A histidine stands out from a largely nonpolar helix face of the target, where it can both form hydrogen bonds and offer a flat ring to neighbouring side chains. The target is the HTH-type transcriptional regulator AlkX C-terminal Actinobacteria domain-containing protein from Nocardioides albidus, and the binder is an 84-residue helical minibinder.

Target sequence: MLVGHADDPRTGLEEGLRLFLETAAEDPLIGRVRSGDAHHDLVRIVTTDAAPLLVRVAEHLETAATAAWPHVDPATRGELARVLARLAVGYVTMPPEYDDSPAAIAAGLSVLLAPR

Starting binder: DEEEEEEESDRAADSFAIAVETGDDDAEELEVPFARRARRALRLLLDDDAVESKSRDELIALLSLHLLYLMFKAIYRVRRRRRQ

Predicted structure:
């Protein structure tokens, strides 16, 4: 089934990315990080000292990816989880570039990242 | 204690995410403990005095919980609506 279902890896990934970006745009904590108003310890944890946060988020995303795509190669699921964690933290620190909408970004990223 | 609370929060996030990704009817029940913990995390992270009082490991746990909630709850809303 290449088309349409929530079980389709590309469509599931696209929906998740779009909704994360939409929700992040309105999130009060992310807003404070982006505007420079967040506590300095939090800023450091999402920027210069982000490795522990990235590891922790990636572990949970890998658990979710295992449930979502049980037939995808385990190494591929792990790589995807780590990439998604970095993208998420990157979007916490800065909004999307230019005028790109969440829908357009999610469509492009899902094509590039979705496992087969 | 603190270590047990972090483990419960990790389990709440994973249990909810697994239920959402597999289409499990229990997702609605599992959302409640996850959402409660995630909302508390957000309140603490928005309060500078609370942040100042937390260790680095505690802040990492609270931030991870908040980010995971943003990711998984939004997916749940879309998938629930499509099944209806």
């Amino acid at each position: 089934m290449l088309v349409g279902h929530a079980d389709d890896p590309r469509t599931g990934l696209e929906e998740g990315l779009r909704l994360f970006l939409e929700t992040a745009a309105e999130d009060p904590l992310i807003g404070r990080v982006r505007s420079g108003d967040a506590h300095h310890d939090l800023v450091r944890i999402v920027t210069t000292d982000a490795a522990p946060l990235l590891v922790r988020v990636a572990e949970h995303l890998e658990t979710a990816a295992t449930a979502a795509w049980p037939h995808v190669d385990p190494a591929t699921r792990g790589e995807l989880a780590r990439v998604l964690a970095r993208l998420a933290v990157g979007y916490v620190t800065m909004p999307p570039e230019y005028d790109d909408s969440p829908a357009a970004i999610a469509a492009g990223l899902s094509v590039l990242l979705a496992p087969r | 204690d603190e270590e047990e609370e972090e483990e419960e929060s990790d389990r709440a996030a994973d249990s909810f995410a697994i239920a959402v990704e597999t289409g499990d009817d229990d997702a609605e029940e599992l959302e409640v403990p996850f959402a409660r913990r995630a909302r508390r995390a957000l309140r603490l992270l928005l309060d500078d005095d609370a942040v100042e009082s937390k260790s680095r490991d505690e802040l990492i746990a609270l931030l991870s919980l908040h980010l995971l909630y943003l990711m998984f709850k939004a997916i749940y809303r879309v998938r629930r609506r499509r099944r209806q």

All structures and outcomes here come from computation, with no experimental measurement.

That histidine, target H60, meets the binder's first helix, while the binder's long fourth helix runs along a hydrophobic surface that includes target F20, I45, L61 and V92. Each variant is built on the working design, the best so far, and compared with it. Edits carry forward only where stated.

## Variant 1

With E to R at position 21 and E to K at position 52, predicted binding is reduced. Binder R21 rests against target A68, as the glutamate does. Binder K52 removes a like-charge pairing with target D41 but gives up the hydrogen bond to H39, which may be the greater cost. Binder V78 also leaves target L19.

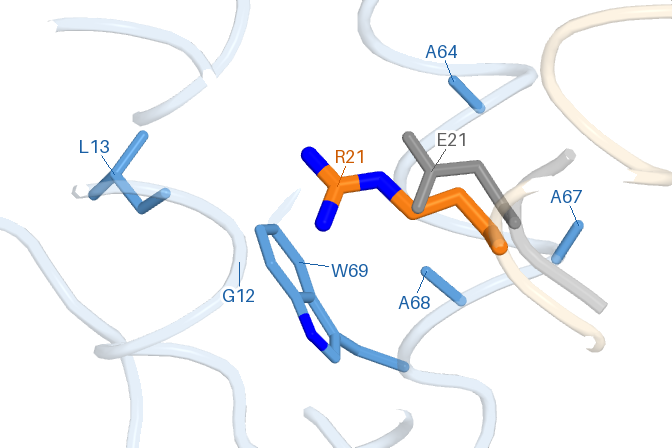
E to R at position 21 near target A64, A67 and A68, with the old side chain gray, the new one orange and target residues blue. Only one of the repeated predictions is pictured each time, with dashes for its possible hydrogen bonds; the description keeps to bonds found in a majority of the models.

## Variant 2

D to H at position 14 and L to H at position 68 make the modelled interface deteriorate. Binder residue 14 shifts its hydrogen bond from target H60 to T63, and binder H68 bonds to H60 instead. Binder D10 loses target H60, and binder S64 loses its bond to target R56, suggesting that the new histidines unsettle an existing polar network.

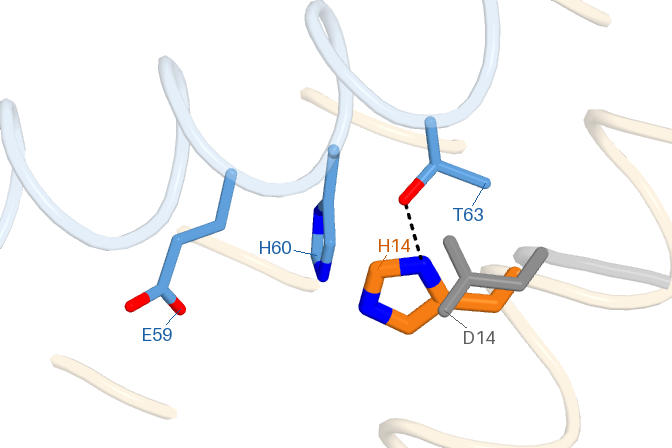
D to H at position 14, with target E59, H60 and T63.

## Variant 3

Predicted affinity decreases with I to L at position 60 and A to D at position 74. The binder's new leucine keeps target P52 but trades I45 for L53, and binder L63 shifts toward L53 too. Binder D74 hydrogen-bonds to target T23, yet puts a charge against L19, where shedding water is probably costly.

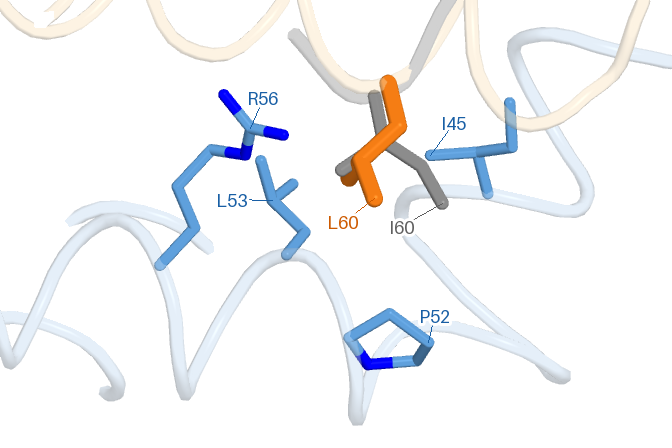
I to L at position 60, with target I45, P52, L53 and R56.

## Variant 4

The edits are A to W at position 17 and I to W at position 75, and predicted binding is reduced. Binder W17 gains contact with target A64, but W75 only grazes G16, where the isoleucine fits snugly. Binder I18 and T22 lose their hold on target A67, so the large rings may be wedging the helices apart.

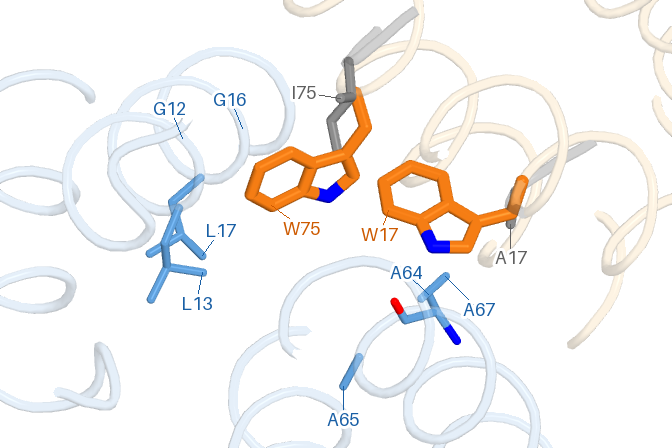
A to W at position 17 and I to W at position 75, with target G12, G16, A64 and A67.

## Variant 5

After E to V at position 21 and R to I at position 77, the modelled interface improves. Binder E21 reaches only target A68, whereas valine nestles among A64, A67 and A68. A compact nonpolar group plausibly suits these alanines better than a charge. Position 77 has no stable target contact before or after, though an indirect contribution is possible. Both edits enter the working design.

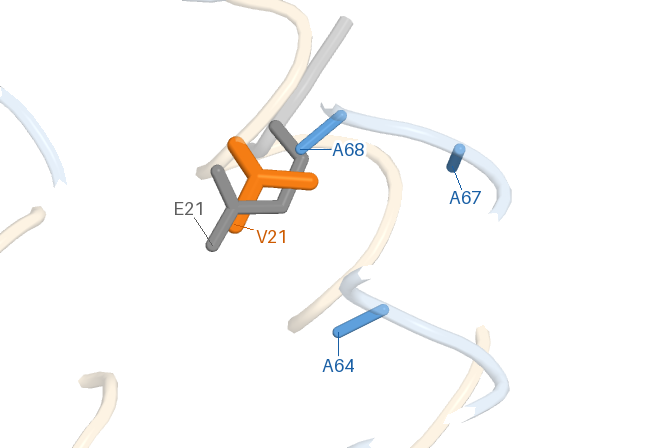
E to V at position 21, with target A64, A67 and A68.

## Variant 6

L to E at position 59 with F to E at position 72 decreases predicted affinity. Binder L59 covers target L42 and I45, while glutamate loses L42 and brings its charge close to D41. Binder E72 abandons the phenylalanine's contacts with target L61 and A64. Both repulsion and lost hydrophobic burial probably count.

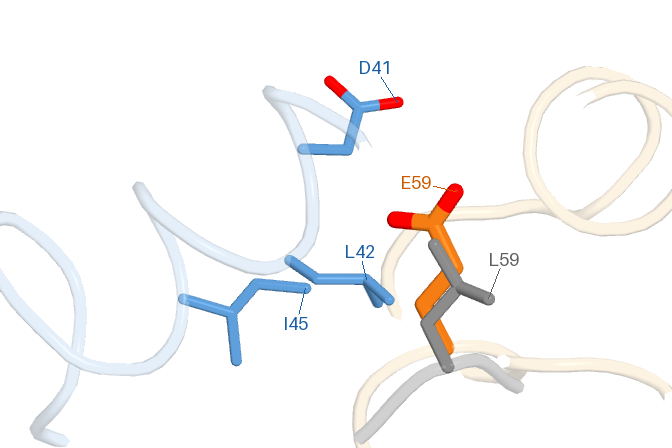
L to E at position 59, with target D41, L42 and I45.

## Variant 7

Predicted binding is essentially unchanged by E to Y at position 6 and L to M at position 63. Either residue at position 6 merely brushes target R56. Binder M63 exchanges target L42 and I45 for L29, V46, L53 and V92, and binder L59 loses target I45. This looks like an even trade of hydrophobic contacts.

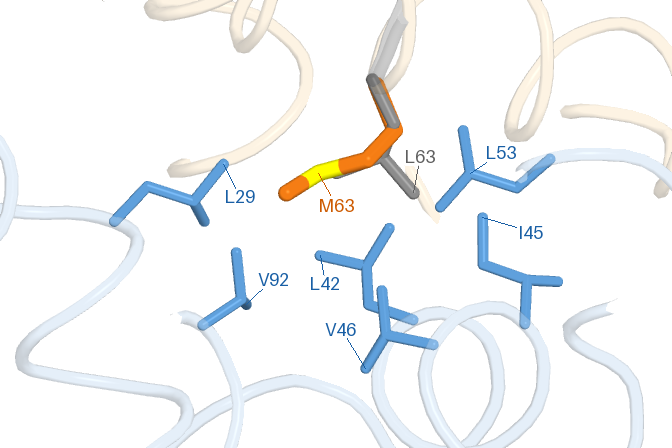
L to M at position 63, with target L29, L42, I45, V46, L53 and V92.

## Variant 8

With L to F at position 70 and R to A at position 82, predicted affinity holds about level. Binder F70 keeps the leucine's contacts with target F20 and D27 and extends to T23, A24 and I30. Binder A82 forfeits the salt bridge to target E15, so a gain and a loss may be cancelling.

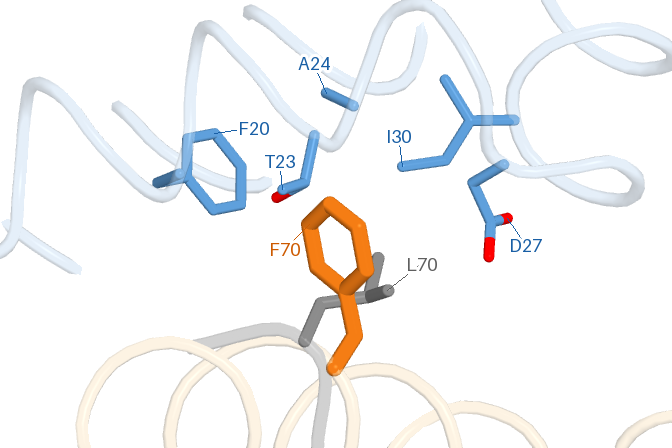
L to F at position 70, with target F20, T23, A24, D27 and I30.

## Variant 9

T to Q at position 22 and L to Y at position 68 reduce predicted binding. Both keep their contacts and add hydrogen bonds to the target backbone, Q22 at A67 and Y68 at H60, while binder V21 loses target A64. Helical backbone is usually hydrogen-bonded already, so the extra bonds may be worth little.

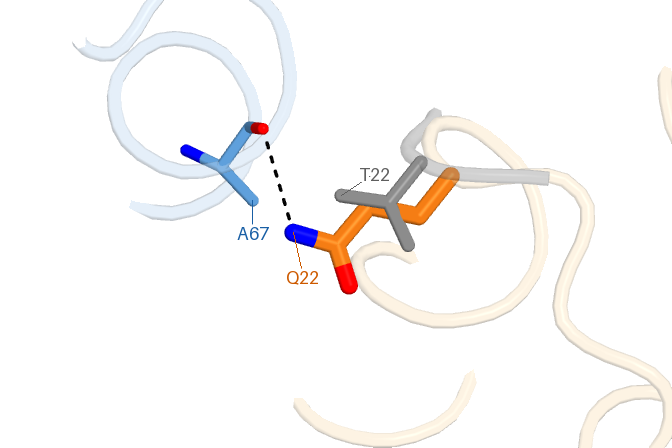
T to Q at position 22, with target A67.

## Variant 10

The modelled interface deteriorates sharply with L to E at position 67 and R to K at position 79. No reliable bound arrangement emerges, so the new contacts are unknown. In the working design, binder L67 lies against target V92 and R79 has no lasting partner. A charge forced into the hydrophobic centre is the likelier cause.

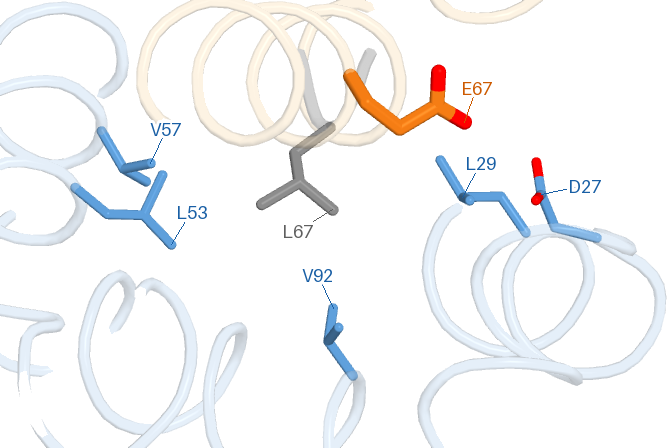
L to E at position 67, with target D27, L29, L53, V57 and V92.

## Variant 11

For E to Y at position 6 and T to F at position 22, predicted affinity decreases. Binder Y6 again only skims target R56. Binder F22 keeps the threonine's contact with target A67, but binder I18 loses A67 and V21 loses A64. Since Y6 is tolerated in variant 7, crowding by the phenylalanine seems more likely.

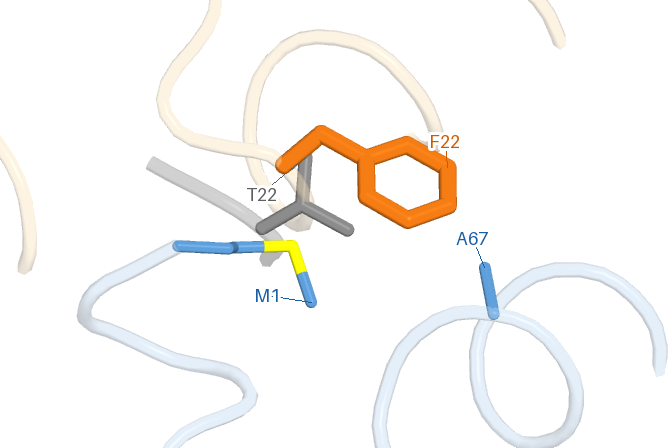
T to F at position 22, with target M1 and A67.

## Variant 12

Predicted binding is reduced by E to A at position 52 and F to N at position 72. Binder A52 escapes the charge of target D41 but cannot hydrogen-bond to H39, and binder N72 falls away from target L61 and A64. These losses echo variants 1 and 6, although neither edit is tested alone.

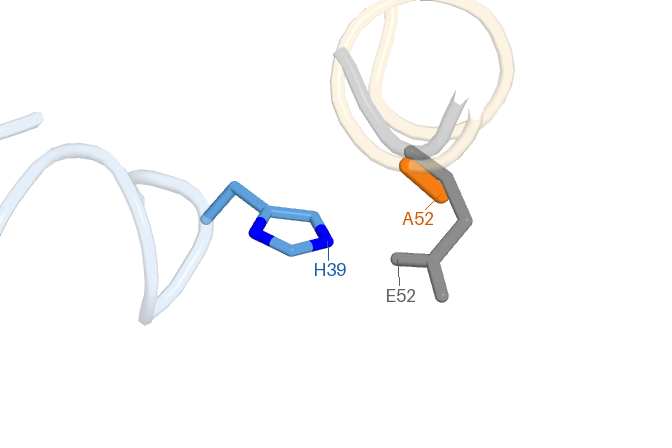
E to A at position 52, with target H39.

## Variant 13

E to K at position 6 and V to A at position 21 leave the modelled interface about as good. Position 6 stays marginal to target R56. Binder A21 loses target A64 but retains A67 and A68, which suggests that being small and nonpolar matters more here than being valine.

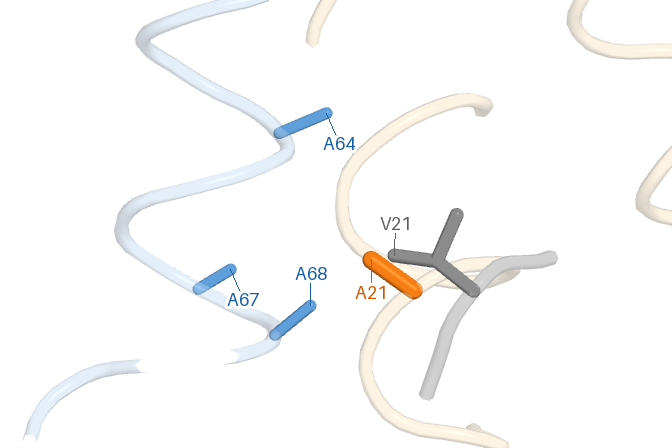
V to A at position 21, with target A64, A67 and A68.

## Variant 14

With L to Y at position 70 and R to A at position 82, predicted binding is effectively unchanged. Binder Y70 covers the same enlarged patch as phenylalanine and adds hydrogen bonds to target T23 and the backbone of A24. The salt bridge to target E15 is again lost, which could mask a benefit from the ring.

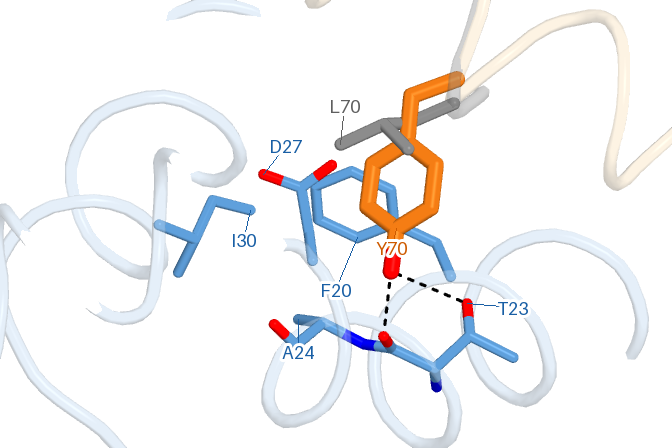
L to Y at position 70, with target F20, T23, A24, D27 and I30.

## Variant 15

E to D at position 6 and L to Q at position 45 barely alter predicted affinity. Binder D6 loses its faint contact with target R56. Binder Q45 keeps target L29 and swaps L42 for P28 and R32, taking over contacts that binder L46 loses. This edge seems able to rearrange at little cost.

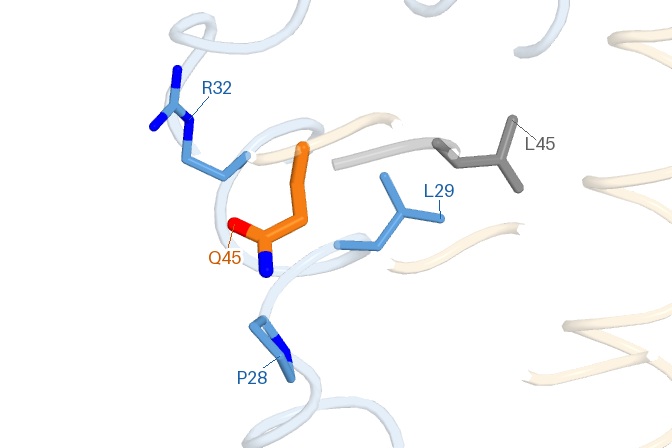
L to Q at position 45 near target P28, L29 and R32, with the old binder overlaid on the new pose.

## Variant 16

With A to I at position 13 and I to L at position 75, predicted binding is improved. Binder I13 reaches target H60, which alanine does not. Binder L75 leaves target G16 and only brushes G12, but binder L68, M71 and A74 gain target L61, A88 and F20 respectively. The fourth helix may settle more closely, though the edits' shares cannot be separated. Both are kept.

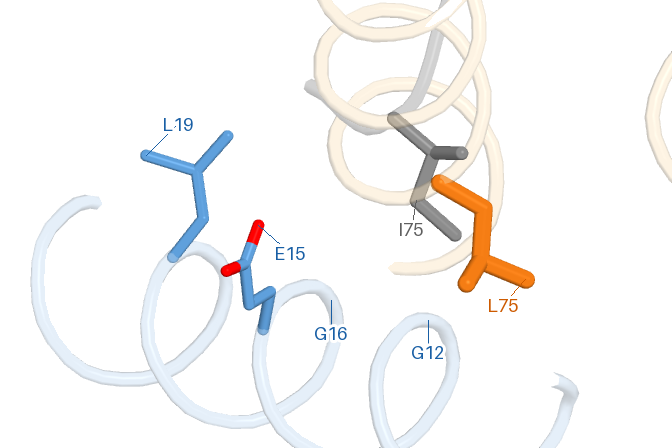
I to L at position 75, with target G12, E15, G16 and L19.

## The resulting design

Variant 16 is the best overall, with a confidently modelled interface and better predicted binding than the start. It carries the edits that give I13, V21, L75 and I77, the last of which now touches target L19.

Final binder: DEEEEEEESDRAIDSFAIAVVTGDDDAEELEVPFARRARRALRLLLDDDAVESKSRDELIALLSLHLLYLMFKALYIVRRRRRQ

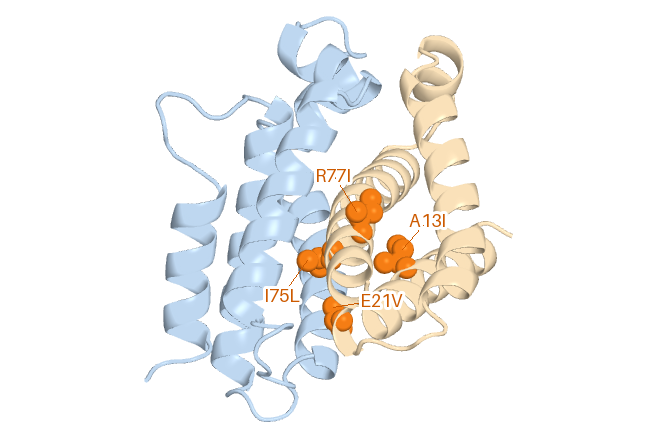
The whole complex, with the target pale blue, the binder pale orange and side chains that differ from the start as orange spheres.

## What the target wants

The predictions favor a continuous hydrophobic face on the binder's fourth helix, carried by L59, I60, L63, L67, L68, M71 and F72. Methionine is tolerated at position 63, as are aromatic rings at position 70. On the first helix, they favor a small nonpolar residue at position 21, facing the target's alanines, and I13 against target H60, paired with L75 on the fourth.

Polar contacts that appear worth keeping are binder D10 and D14 with target H60, and binder E52 with target H39. Binder positions 6 and 45 look permissive.

Because edits come in pairs, the cautions are inferences. The predictions disfavor acidic residues at binder positions 59, 72, 74 and especially 67, added bulk at position 22, paired tryptophans at 17 and 75, and polar rings at 68, even when these add hydrogen bonds.